# Antibody Fv substitutions against an ArsR family transcriptional regulator

The target is an ArsR family transcriptional regulator from Alphaproteobacteria: MEAQADRSATLLRAMANPQRLRLVCELMAGERGVGELEELTGIRQPALSKELGKLREAGVIEGRRESKAVFYRLIDERVPGIIASLCGREVAPTAAHPRPSPVSERGSVFARIVQKPF

The starting Fv, with heavy (HC) and light (LC) chains each numbered sequentially: VH: EVQLVQSGAEVKKPGASVKVSCKASGYTFSRYEMHWVRQAPGQGLEWIGYILPIIDMITYRRKFQGRVTMTADTSTSTVYMELSSLRSEDTAVYYCARLLGKTRYDPFAYWGQGTLVTVSS VL: DVQVTQSPSSLSASVGDRVTITCRSSQSPSRSDAKINISWYLHKPGKAPQLLIYEASKRASGVPDRFSGSGSGTDFTLTISSLQPEDFATYYCQQRYLDIWTFGQGTKVEIK

A model of the two together, with the target as the first chain:
């Protein structure tokens, strides 16, 4: 129980940041290259590499190199459920109501979550 | 094996709405995007948008923004696409489709059988 | 805003002919993740589209060797080396850019 709690706390600390949450959300549908992550999130280098590094060190994502490109994918099996709870949290089967503002050019649940901050 | 089964043909009048369903089987429904593509008679294929059911992540092509609504029911593994304010040019066969795998670089590999929607006076 | 333009819009050919269809995208990969996102589909009336080529040059499972794809940047080509009777159909290229999927307008290949 204590070791489980420690591993869970490590995961939660790695995700306790708006930029890292956005990166995780963009990876929910599958693997993406670093260039696409930069364009989708607006997180510029060197900050992008720093935040991806924190997620990688915490075991949330895994990178691979293909030629000159680096690609990331989610590898922690708990993360999809956590993100679903945070974004779709009160997902009762009868609560399948359309989201109020779907993004026309790109879809990111994280953008909907953080738009409130001032 | 992946299967996508769509609802039957619809005939609608201009100004009405239509809701097409796509029931999925053979995979973890909530973890894959469901895409919609249409083809009007004598026209090419046109991508409409997608939904990722696990987080209700949605993207629509700009042309359809404001007229299309996609929803997912994970208890029945079914995606719905509703198109409102129908016009005659919305007459088309509507397909649901899924990517081959779990990278966004994958092609559309699995297709529903198509649903003919006819909009006529 | 990505536009995908195929050429020609239609062509007439005989069985055994070599057919070349081109696809041009208004958007190329912008950075080091230059993984190519061009796919080619065959479409016959009354049937769902059939995947032929993905990642510009990889044949899908079960697709005959006479189909090949090439290209890079914004310009891509589908080649049918020796046209067969079952190949008379409409062909589509398709690009993905970020979270937008765009089809070309199609190329109809008809019997001469």
């Amino acid at each position: 129980m204590e070791a489980q709690a420690d591993r869970s706390a490590t995961l939660l600390r790695a995700m306790a940041n708006p930029q890292r949450l956005r990166l995780v959300c963009e990876l929910m549908a599958g693997e993406r290259g670093v260039g696409e992550l930069e364009e989708l999130t607006g997180i510029r280098q060197p900050a992008l590499s720093k935040e991806l590094g924190k997620l990688r060190e915490a075991g949330v994502i895994e990178g691979r190199r293909e030629s000159k490109a680096v690609f990331y994918r989610l590898i922690d099996e708990r993360v999809p459920g956590i993100i679903a709870s945070l974004c779709g949290r009160e997902v009762a089967p009868t609560a399948a109501h359309p989201r109020p503002s779907p993004v026309s050019e790109r879809g990111s649940v994280f953008a909907r979550i953080v738009q409130k901050p001032f | 094996e992946v299967q996508l089964v769509q609802s039957g043909a619809e005939v609608k009048k201009p100004g009405a709405s239509v809701k097409v369903s796509c029931k999925a089987s053979g995979y973890t429904f909530s973890r894959y995007e469901m895409h919609w593509v249409r083809q009007a008679p004598g026209q090419g294929l046109e991508w409409i948008g997608y939904i990722l059911p696990i987080i209700d992540m949605i993207t629509y092509r700009r042309k359809f923004q404001g007229r299309v609504t996609m929803t997912a029911d994970t208890s029945t593994s079914t995606v719905y696409m509703e198109l409102s304010s129908l016009r005659s040019e919305d007459t088309a066969v509507y397909y649901c489709a899924r990517l081959l795998g779990k990278t966004r670089y994958d092609p559309f590999a699995y297709w529903g059988q198509g649903t003919l929607v006819t909009v006529s006076s | 805003d990505v536009q995908v333009t195929q050429s020609p819009s239609s062509l007439s050919a005989s069985v055994g002919d070599r057919v070349t269809i081109t696809c041009r995208s208004s958007q190329s990969p912008s950075r080091s993740d230059a993984k190519i996102n061009i796919s080619w589909y065959l479409h016959k009336p009354g049937k769902a589209p059939q995947l032929l080529i993905y990642e510009a040059s990889k044949r899908a499972s079960g697709v005959p060797d006479r189909f090949s794809g090439s290209g890079s940047g914004t310009d891509f080509t589908l080649t049918i080396s020796s046209l067969q009777p079952e190949d008379f159909a409409t062909y589509y290229c398709q690009q993905r850019y970020l979270d937008i999927w765009t089809f070309g307008q199609g190329t109809k290949v008809e019997i001469k």

All structures and binding outcomes described here come from computational prediction, and none has been measured.

## HC R104M

When you put HC R104M into the binder, predicted affinity falls far below that of the starting design. In CDR-H3, HC R104 lies against target A29, G30 and R32. Methionine would remove a positive charge from beside target R32, which sounds favorable, but the variant has no reliably modelled complex to show why it fares badly. The starting design is kept.

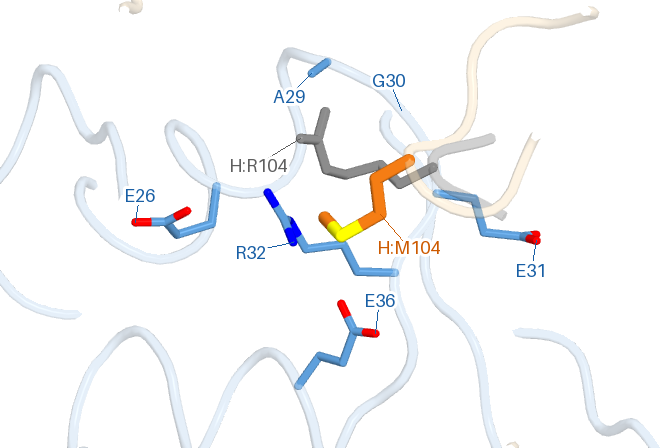
HC R104M overlaid on the earlier complex near target A29, G30 and R32, with the old side chain gray, the new one orange and target residues blue. Throughout, dashed lines are the polar contacts of just the one model drawn; only those that persist from model to model count as bonds in the text.

## LC S32P

LC S32P takes predicted binding sharply down from the starting design. This CDR-L1 serine only grazes target K68 and A69, and the proline variant cannot be placed on the target with confidence. Proline restricts the backbone and removes an amide hydrogen, so the cost may lie in the shape of the loop.

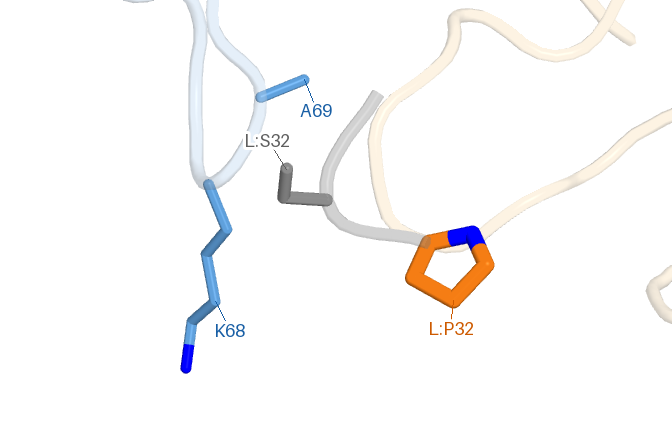
LC S32P beside target K68 and A69.

## HC T103K

The HC T103K variant's predicted affinity sinks far below that of the starting design. HC T103, in CDR-H3, makes only slight contact with target E31. Lysine could in principle pair with that glutamate, but no dependable bound arrangement emerges. A complementary charge alone appears insufficient here.

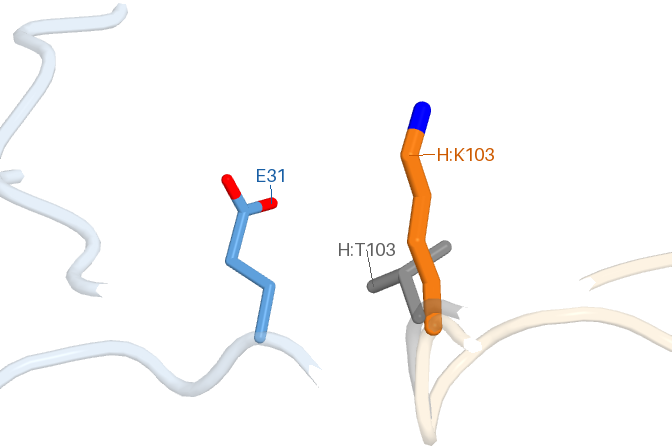
HC T103K overlaid on the earlier complex beside target E31.

## HC D56I + LC L98Y

With HC D56I + LC L98Y in place, modelled binding falls steeply, and the starting design stays ahead. HC D56 in CDR-H2 has a backbone hydrogen bond to target R112, while LC L98 in CDR-L3 rests against target E36, E39 and L40. Isoleucine may strain the first loop, or tyrosine may crowd the target helix. The variant's placement is uncertain, and the two effects cannot be separated.

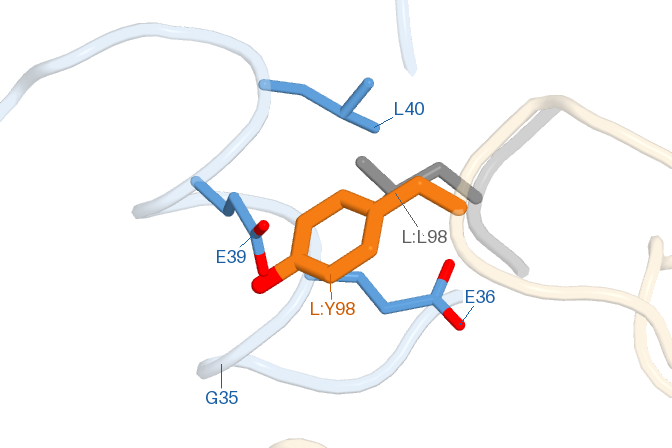
LC L98Y overlaid on the earlier complex near target E36, E39 and L40.

## HC D56G

Putting HC D56G into the starting design lowers its predicted affinity. The hydrogen bond to target R112 gives way to one between the glycine backbone and that of target A92. As the binder shifts, HC Y105 gains a hydrogen bond to target E36, and LC S32 gains one to the backbone of target G35.

However, HC E33 leaves target A29, HC I55 leaves target A84, and HC K102 loses its backbone bond with target E31. Glycine may loosen CDR-H2, with the losses outweighing the gains.

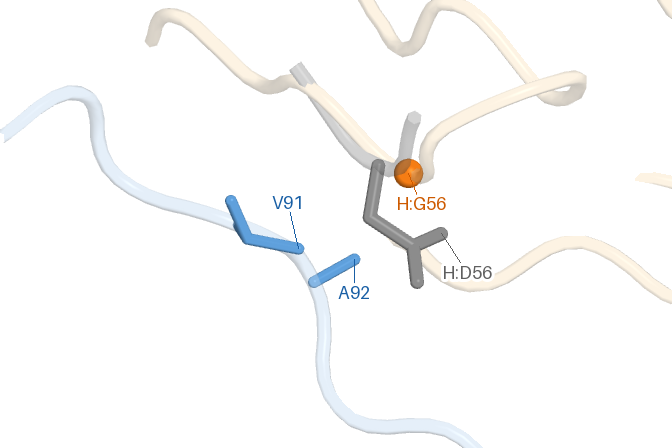
HC D56G near target V91 and A92, with the old binder overlaid on the new complex.

## HC R104N

HC R104N sends expected binding far below the starting design. Asparagine is polar and much shorter than arginine, so it may fail to cover target A29, G30 and R32, though there is no trustworthy complex to check. As with methionine, removing the like charge is not enough.

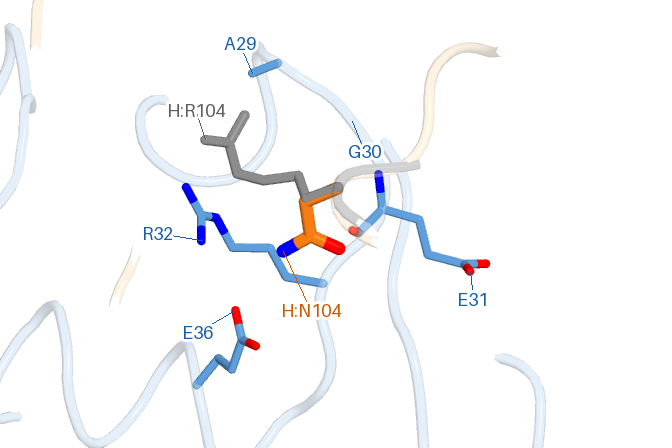
HC R104N overlaid on the earlier complex near target A29, G30 and R32.

## HC T59I

The HC T59I variant's computed affinity drops far below that of the starting design. HC T59 in CDR-H2 sits against target R106. Isoleucine keeps the branched shape but adds bulk and loses the hydroxyl, which may suit these surroundings poorly. Its own contacts are unresolved.

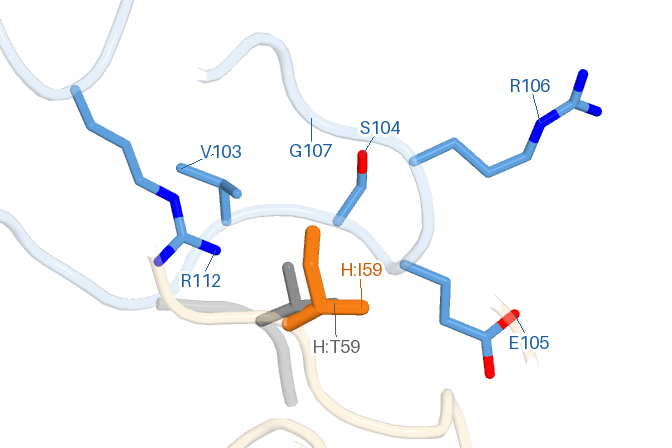
HC T59I near target E105, R106 and R112.

## HC T103R

With HC T103R in place, predicted binding rises, and this becomes the best design so far. Where threonine only brushes target E31, arginine lies along it and forms a salt bridge, despite the positive charge of target R64 nearby.

The binder also moves. HC D56 gains a salt bridge with target R89, and HC Y105 trades its hydrogen bond to the backbone of target G33 for bonds to target E31 and R64. LC D33 comes away from target G33 and G35. Since lysine fares poorly at HC 103, the benefit plausibly depends on arginine's reach and its flat, hydrogen-bonding guanidinium group.

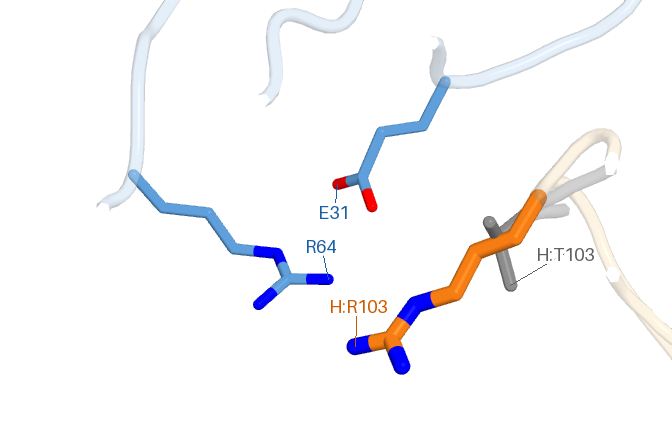
HC T103R with target E31 and R64.

## HC P53R + HC Y105F

When you add HC P53R + HC Y105F to the best design so far, predicted affinity falls sharply. HC P53 in CDR-H2 has a backbone hydrogen bond to target R89. HC Y105 in CDR-H3 bonds to target E31 and R64 and leans on target F71. Phenylalanine lacks the hydroxyl for such bonds, while arginine would free the proline's backbone and bring a like charge toward target R89. Either could explain why no clear binding mode is found.

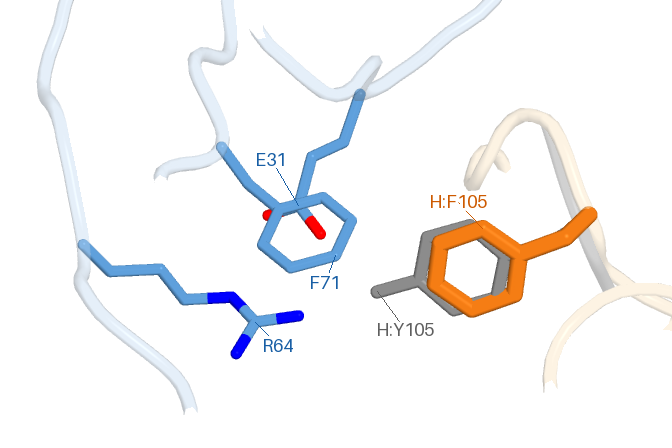
HC Y105F overlaid on the earlier complex near target E31, R64 and F71.

## HC R103T + HC R104S

HC R103T + HC R104S leaves modelled binding far below the best design so far. Threonine cannot keep the salt bridge from HC 103 to target E31. Serine offers little to replace HC R104, which now covers target A29 through R32 and pairs its backbone with target E31. The variant has no convincing fit, and the reversion obscures what serine itself costs.

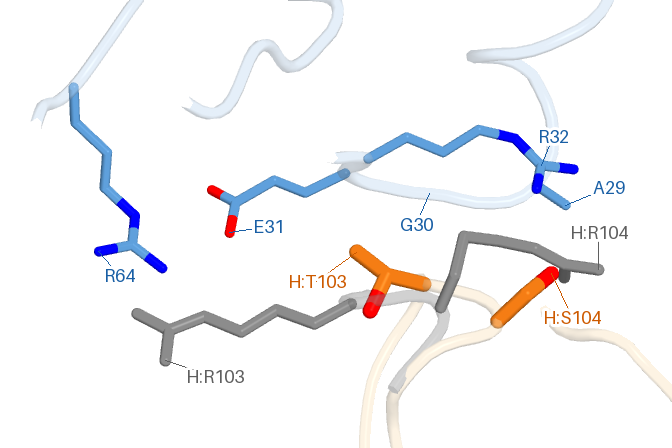
HC R103T + HC R104S overlaid on the earlier complex near target A29 through R32 and R64.

## HC M57F + HC T59F

The HC M57F + HC T59F variant's affinity is predicted to sink far below that of the best design so far. In that design's CDR-H2, HC M57 contacts target V114 and HC T59 just reaches target Q115. Rigid rings so close together may be too bulky, but the prediction is too uncertain to locate them or implicate either one.

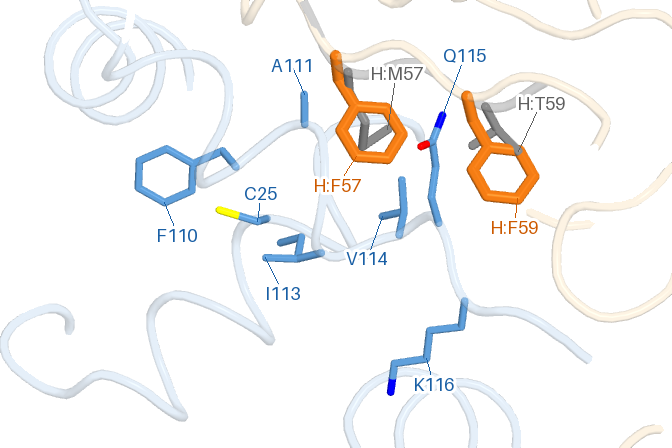
HC M57F + HC T59F overlaid on the earlier complex near target V114 and Q115.

## HC R104M in the HC T103R background

With HC R104M in place, computed binding falls far below the best design so far, and the complex is again poorly defined. Methionine could in principle keep the backbone bond to target E31 and some packing along target A29 through R32, so the old contacts do not explain the size of the loss. HC T103R remains the only substitution carried forward.

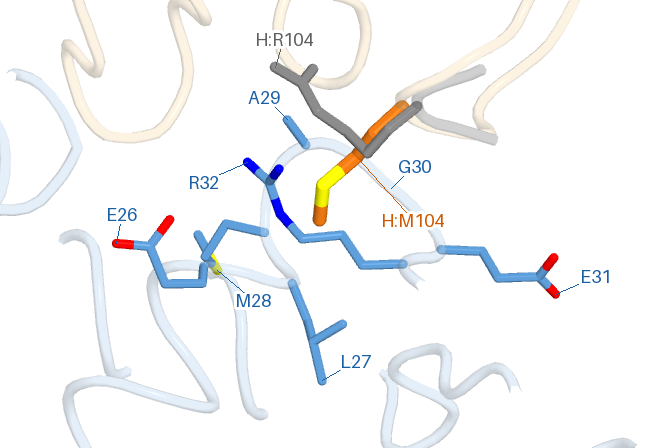
HC R104M overlaid on the earlier complex near target E26 through R32.

## LC D99W

Introducing LC D99W causes a large fall in predicted affinity from the best design so far. This CDR-L3 aspartate forms a salt bridge with target R32, although it also sits near the acidic target E26 and E36. Tryptophan would ease that repulsion but sacrifice the bridge and put a large ring among charged groups. That seems a poor trade, though the ring's position cannot be established.

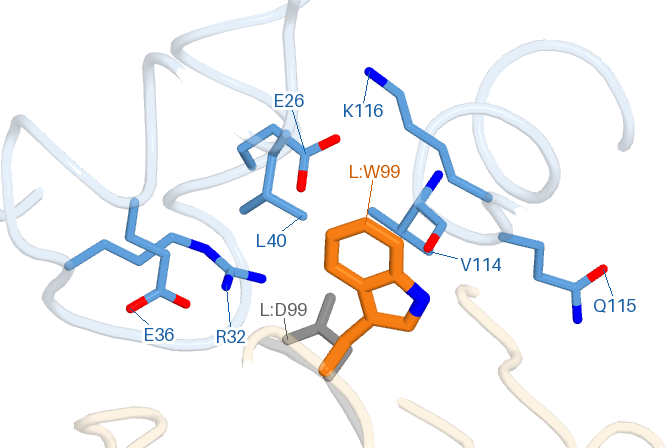
LC D99W overlaid on the earlier complex near target E26, R32 and E36.

## HC M57K + HC R104M

HC M57K + HC R104M brings predicted binding up from the best design so far, and both substitutions are carried forward. HC 57 exchanges packing against target V114 for a salt bridge with target E26. HC M104 retains a backbone hydrogen bond to target E31 and lies against target E31, E36 and F71, whereas arginine covers target A29 through R32.

In the shifted complex, HC K102 meets target A29, and LC R31 contacts target E36 and forms a salt bridge with target E39. HC I55 loses target I83 and A84, and HC R103 loses its bridge to target E31.

This design differs from the preceding HC R104M variant only by HC M57K, so that substitution accounts for the recovery when methionine is at HC 104. Its effect alongside HC R104 is untested.

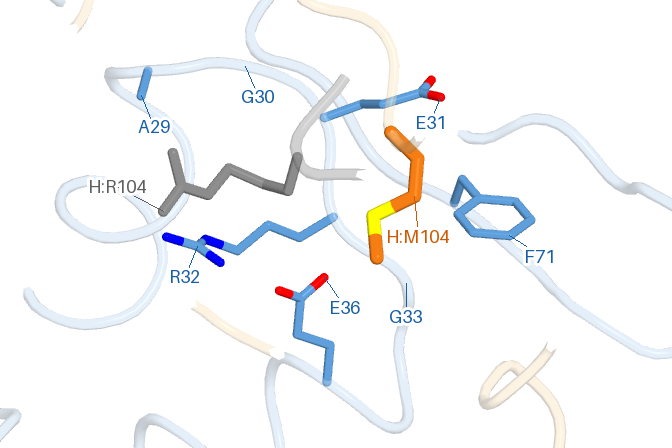
HC R104M with target E31, E36 and F71.

## HC E33L

The HC E33L variant's predicted affinity rises above that of the best design so far, and the substitution is kept. Both residues at this CDR-H1 position touch target A29. Leucine is probably the better partner for alanine's methyl group because it avoids burying a charge.

The interface rearranges too. HC I55 regains target I83, HC K57 reaches target A29, and HC R103 recovers its salt bridge with target E31. HC K102 leaves target A29. HC M104 gives up its packing and earlier hydrogen bond at target E31, pairing backbone to backbone with it instead.

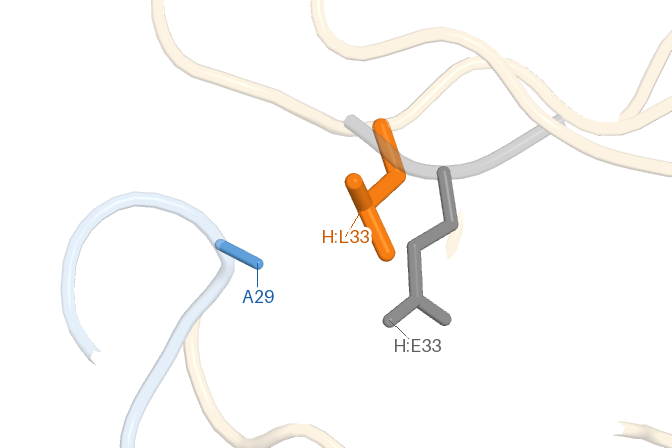
HC E33L beside target A29.

## HC M104P

With HC M104P in place, predicted binding stays about level with the best design so far, which keeps its methionine. Methionine covers target A29, G30 and R32 and bonds to the backbone of target E31. Proline lacks that bond and rests against target E31 and F71.

As the binder moves, HC R103 loses its packing against target E31, and HC Y105 loses its bonds to target E31 and R64. New contacts from LC R31 to target G35 and E39, and from LC D33 to target G33, may compensate.

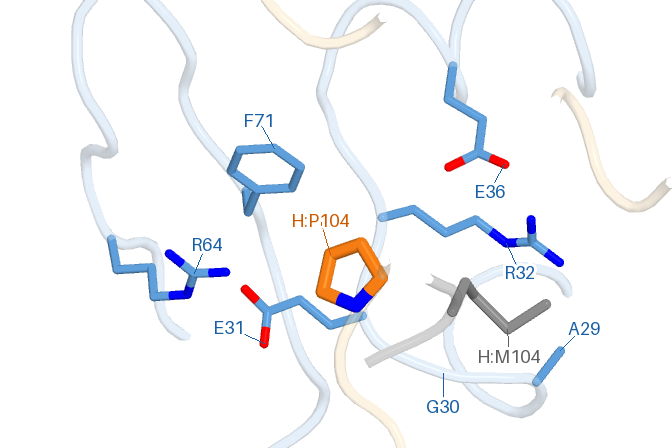
HC M104P near target A29 through R32 and F71.

## HC K57Q

When you put HC K57Q into the binder, predicted affinity roughly holds, and the best design so far is unchanged. Glutamine contacts target R112, giving up lysine's salt bridge with target E26, its contact with target A29 and its like charge near target R32.

With the accompanying shift, HC R31 forms a salt bridge with target E77, HC Y50 hydrogen-bonds to target R112, and LC Y97 settles against target E39. The bridge to target E26 therefore appears replaceable.

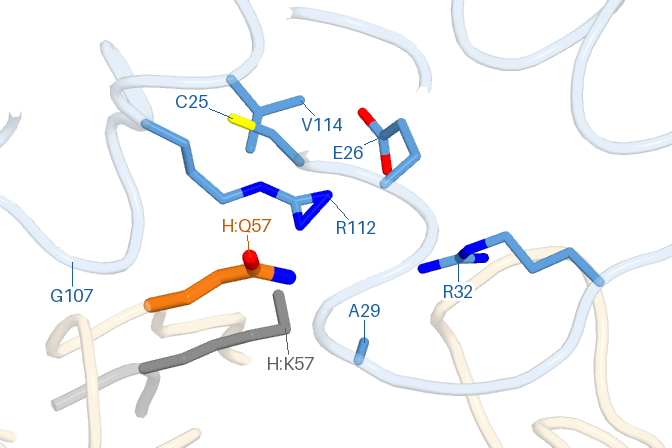
HC K57Q near target E26, A29, R32 and R112.

## HC E33L + HC M57K + HC T103R + HC R104M

The best design overall carries these four substitutions. It is predicted to bind far better than the starting design, and its interface is modelled with confidence.

Its sequence is: VH: EVQLVQSGAEVKKPGASVKVSCKASGYTFSRYLMHWVRQAPGQGLEWIGYILPIIDKITYRRKFQGRVTMTADTSTSTVYMELSSLRSEDTAVYYCARLLGKRMYDPFAYWGQGTLVTVSS VL: DVQVTQSPSSLSASVGDRVTITCRSSQSPSRSDAKINISWYLHKPGKAPQLLIYEASKRASGVPDRFSGSGSGTDFTLTISSLQPEDFATYYCQQRYLDIWTFGQGTKVEIK

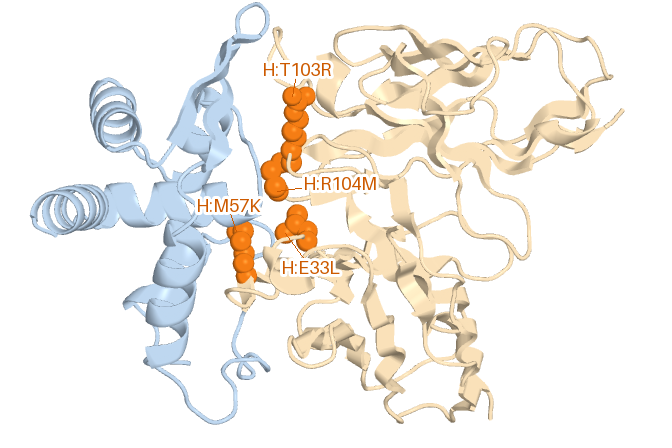
The whole complex, with the target pale blue, the binder pale orange and the side chains of HC E33L + HC M57K + HC T103R + HC R104M as orange spheres.

## What this target wants from a binder

The predictions favor nonpolar side chains against the helical patch of target M28, A29, P80, I83 and A84. HC L33, L52, I54 and I55 supply them, and leucine outperforms glutamate at HC 33.

Around the loop holding target E31 and R32, they favor specific polar partners. Target E31 takes backbone bonds from HC K102 and M104 and a salt bridge from HC R103, where lysine is no substitute. HC Y105 bonds to target E31 and R64 while contacting target F71. LC D99 pairs with target R32, and LC R96, Y97 and L98 add a salt bridge, a hydrogen bond and packing along the helix bearing target E36, E39 and L40.

HC 57 and HC 104 are best chosen together. With methionine at HC 57, every design that replaces HC R104 fares much worse. With lysine there, methionine works at HC 104, and the best design then tolerates either proline at HC 104 or glutamine at HC 57.

The predictions disfavor glycine at HC 56, isoleucine at HC 59, proline at LC 32 and tryptophan at LC 99. They also disfavor HC D56I + LC L98Y, HC P53R + HC Y105F and HC M57F + HC T59F, though these are assessed only as pairs.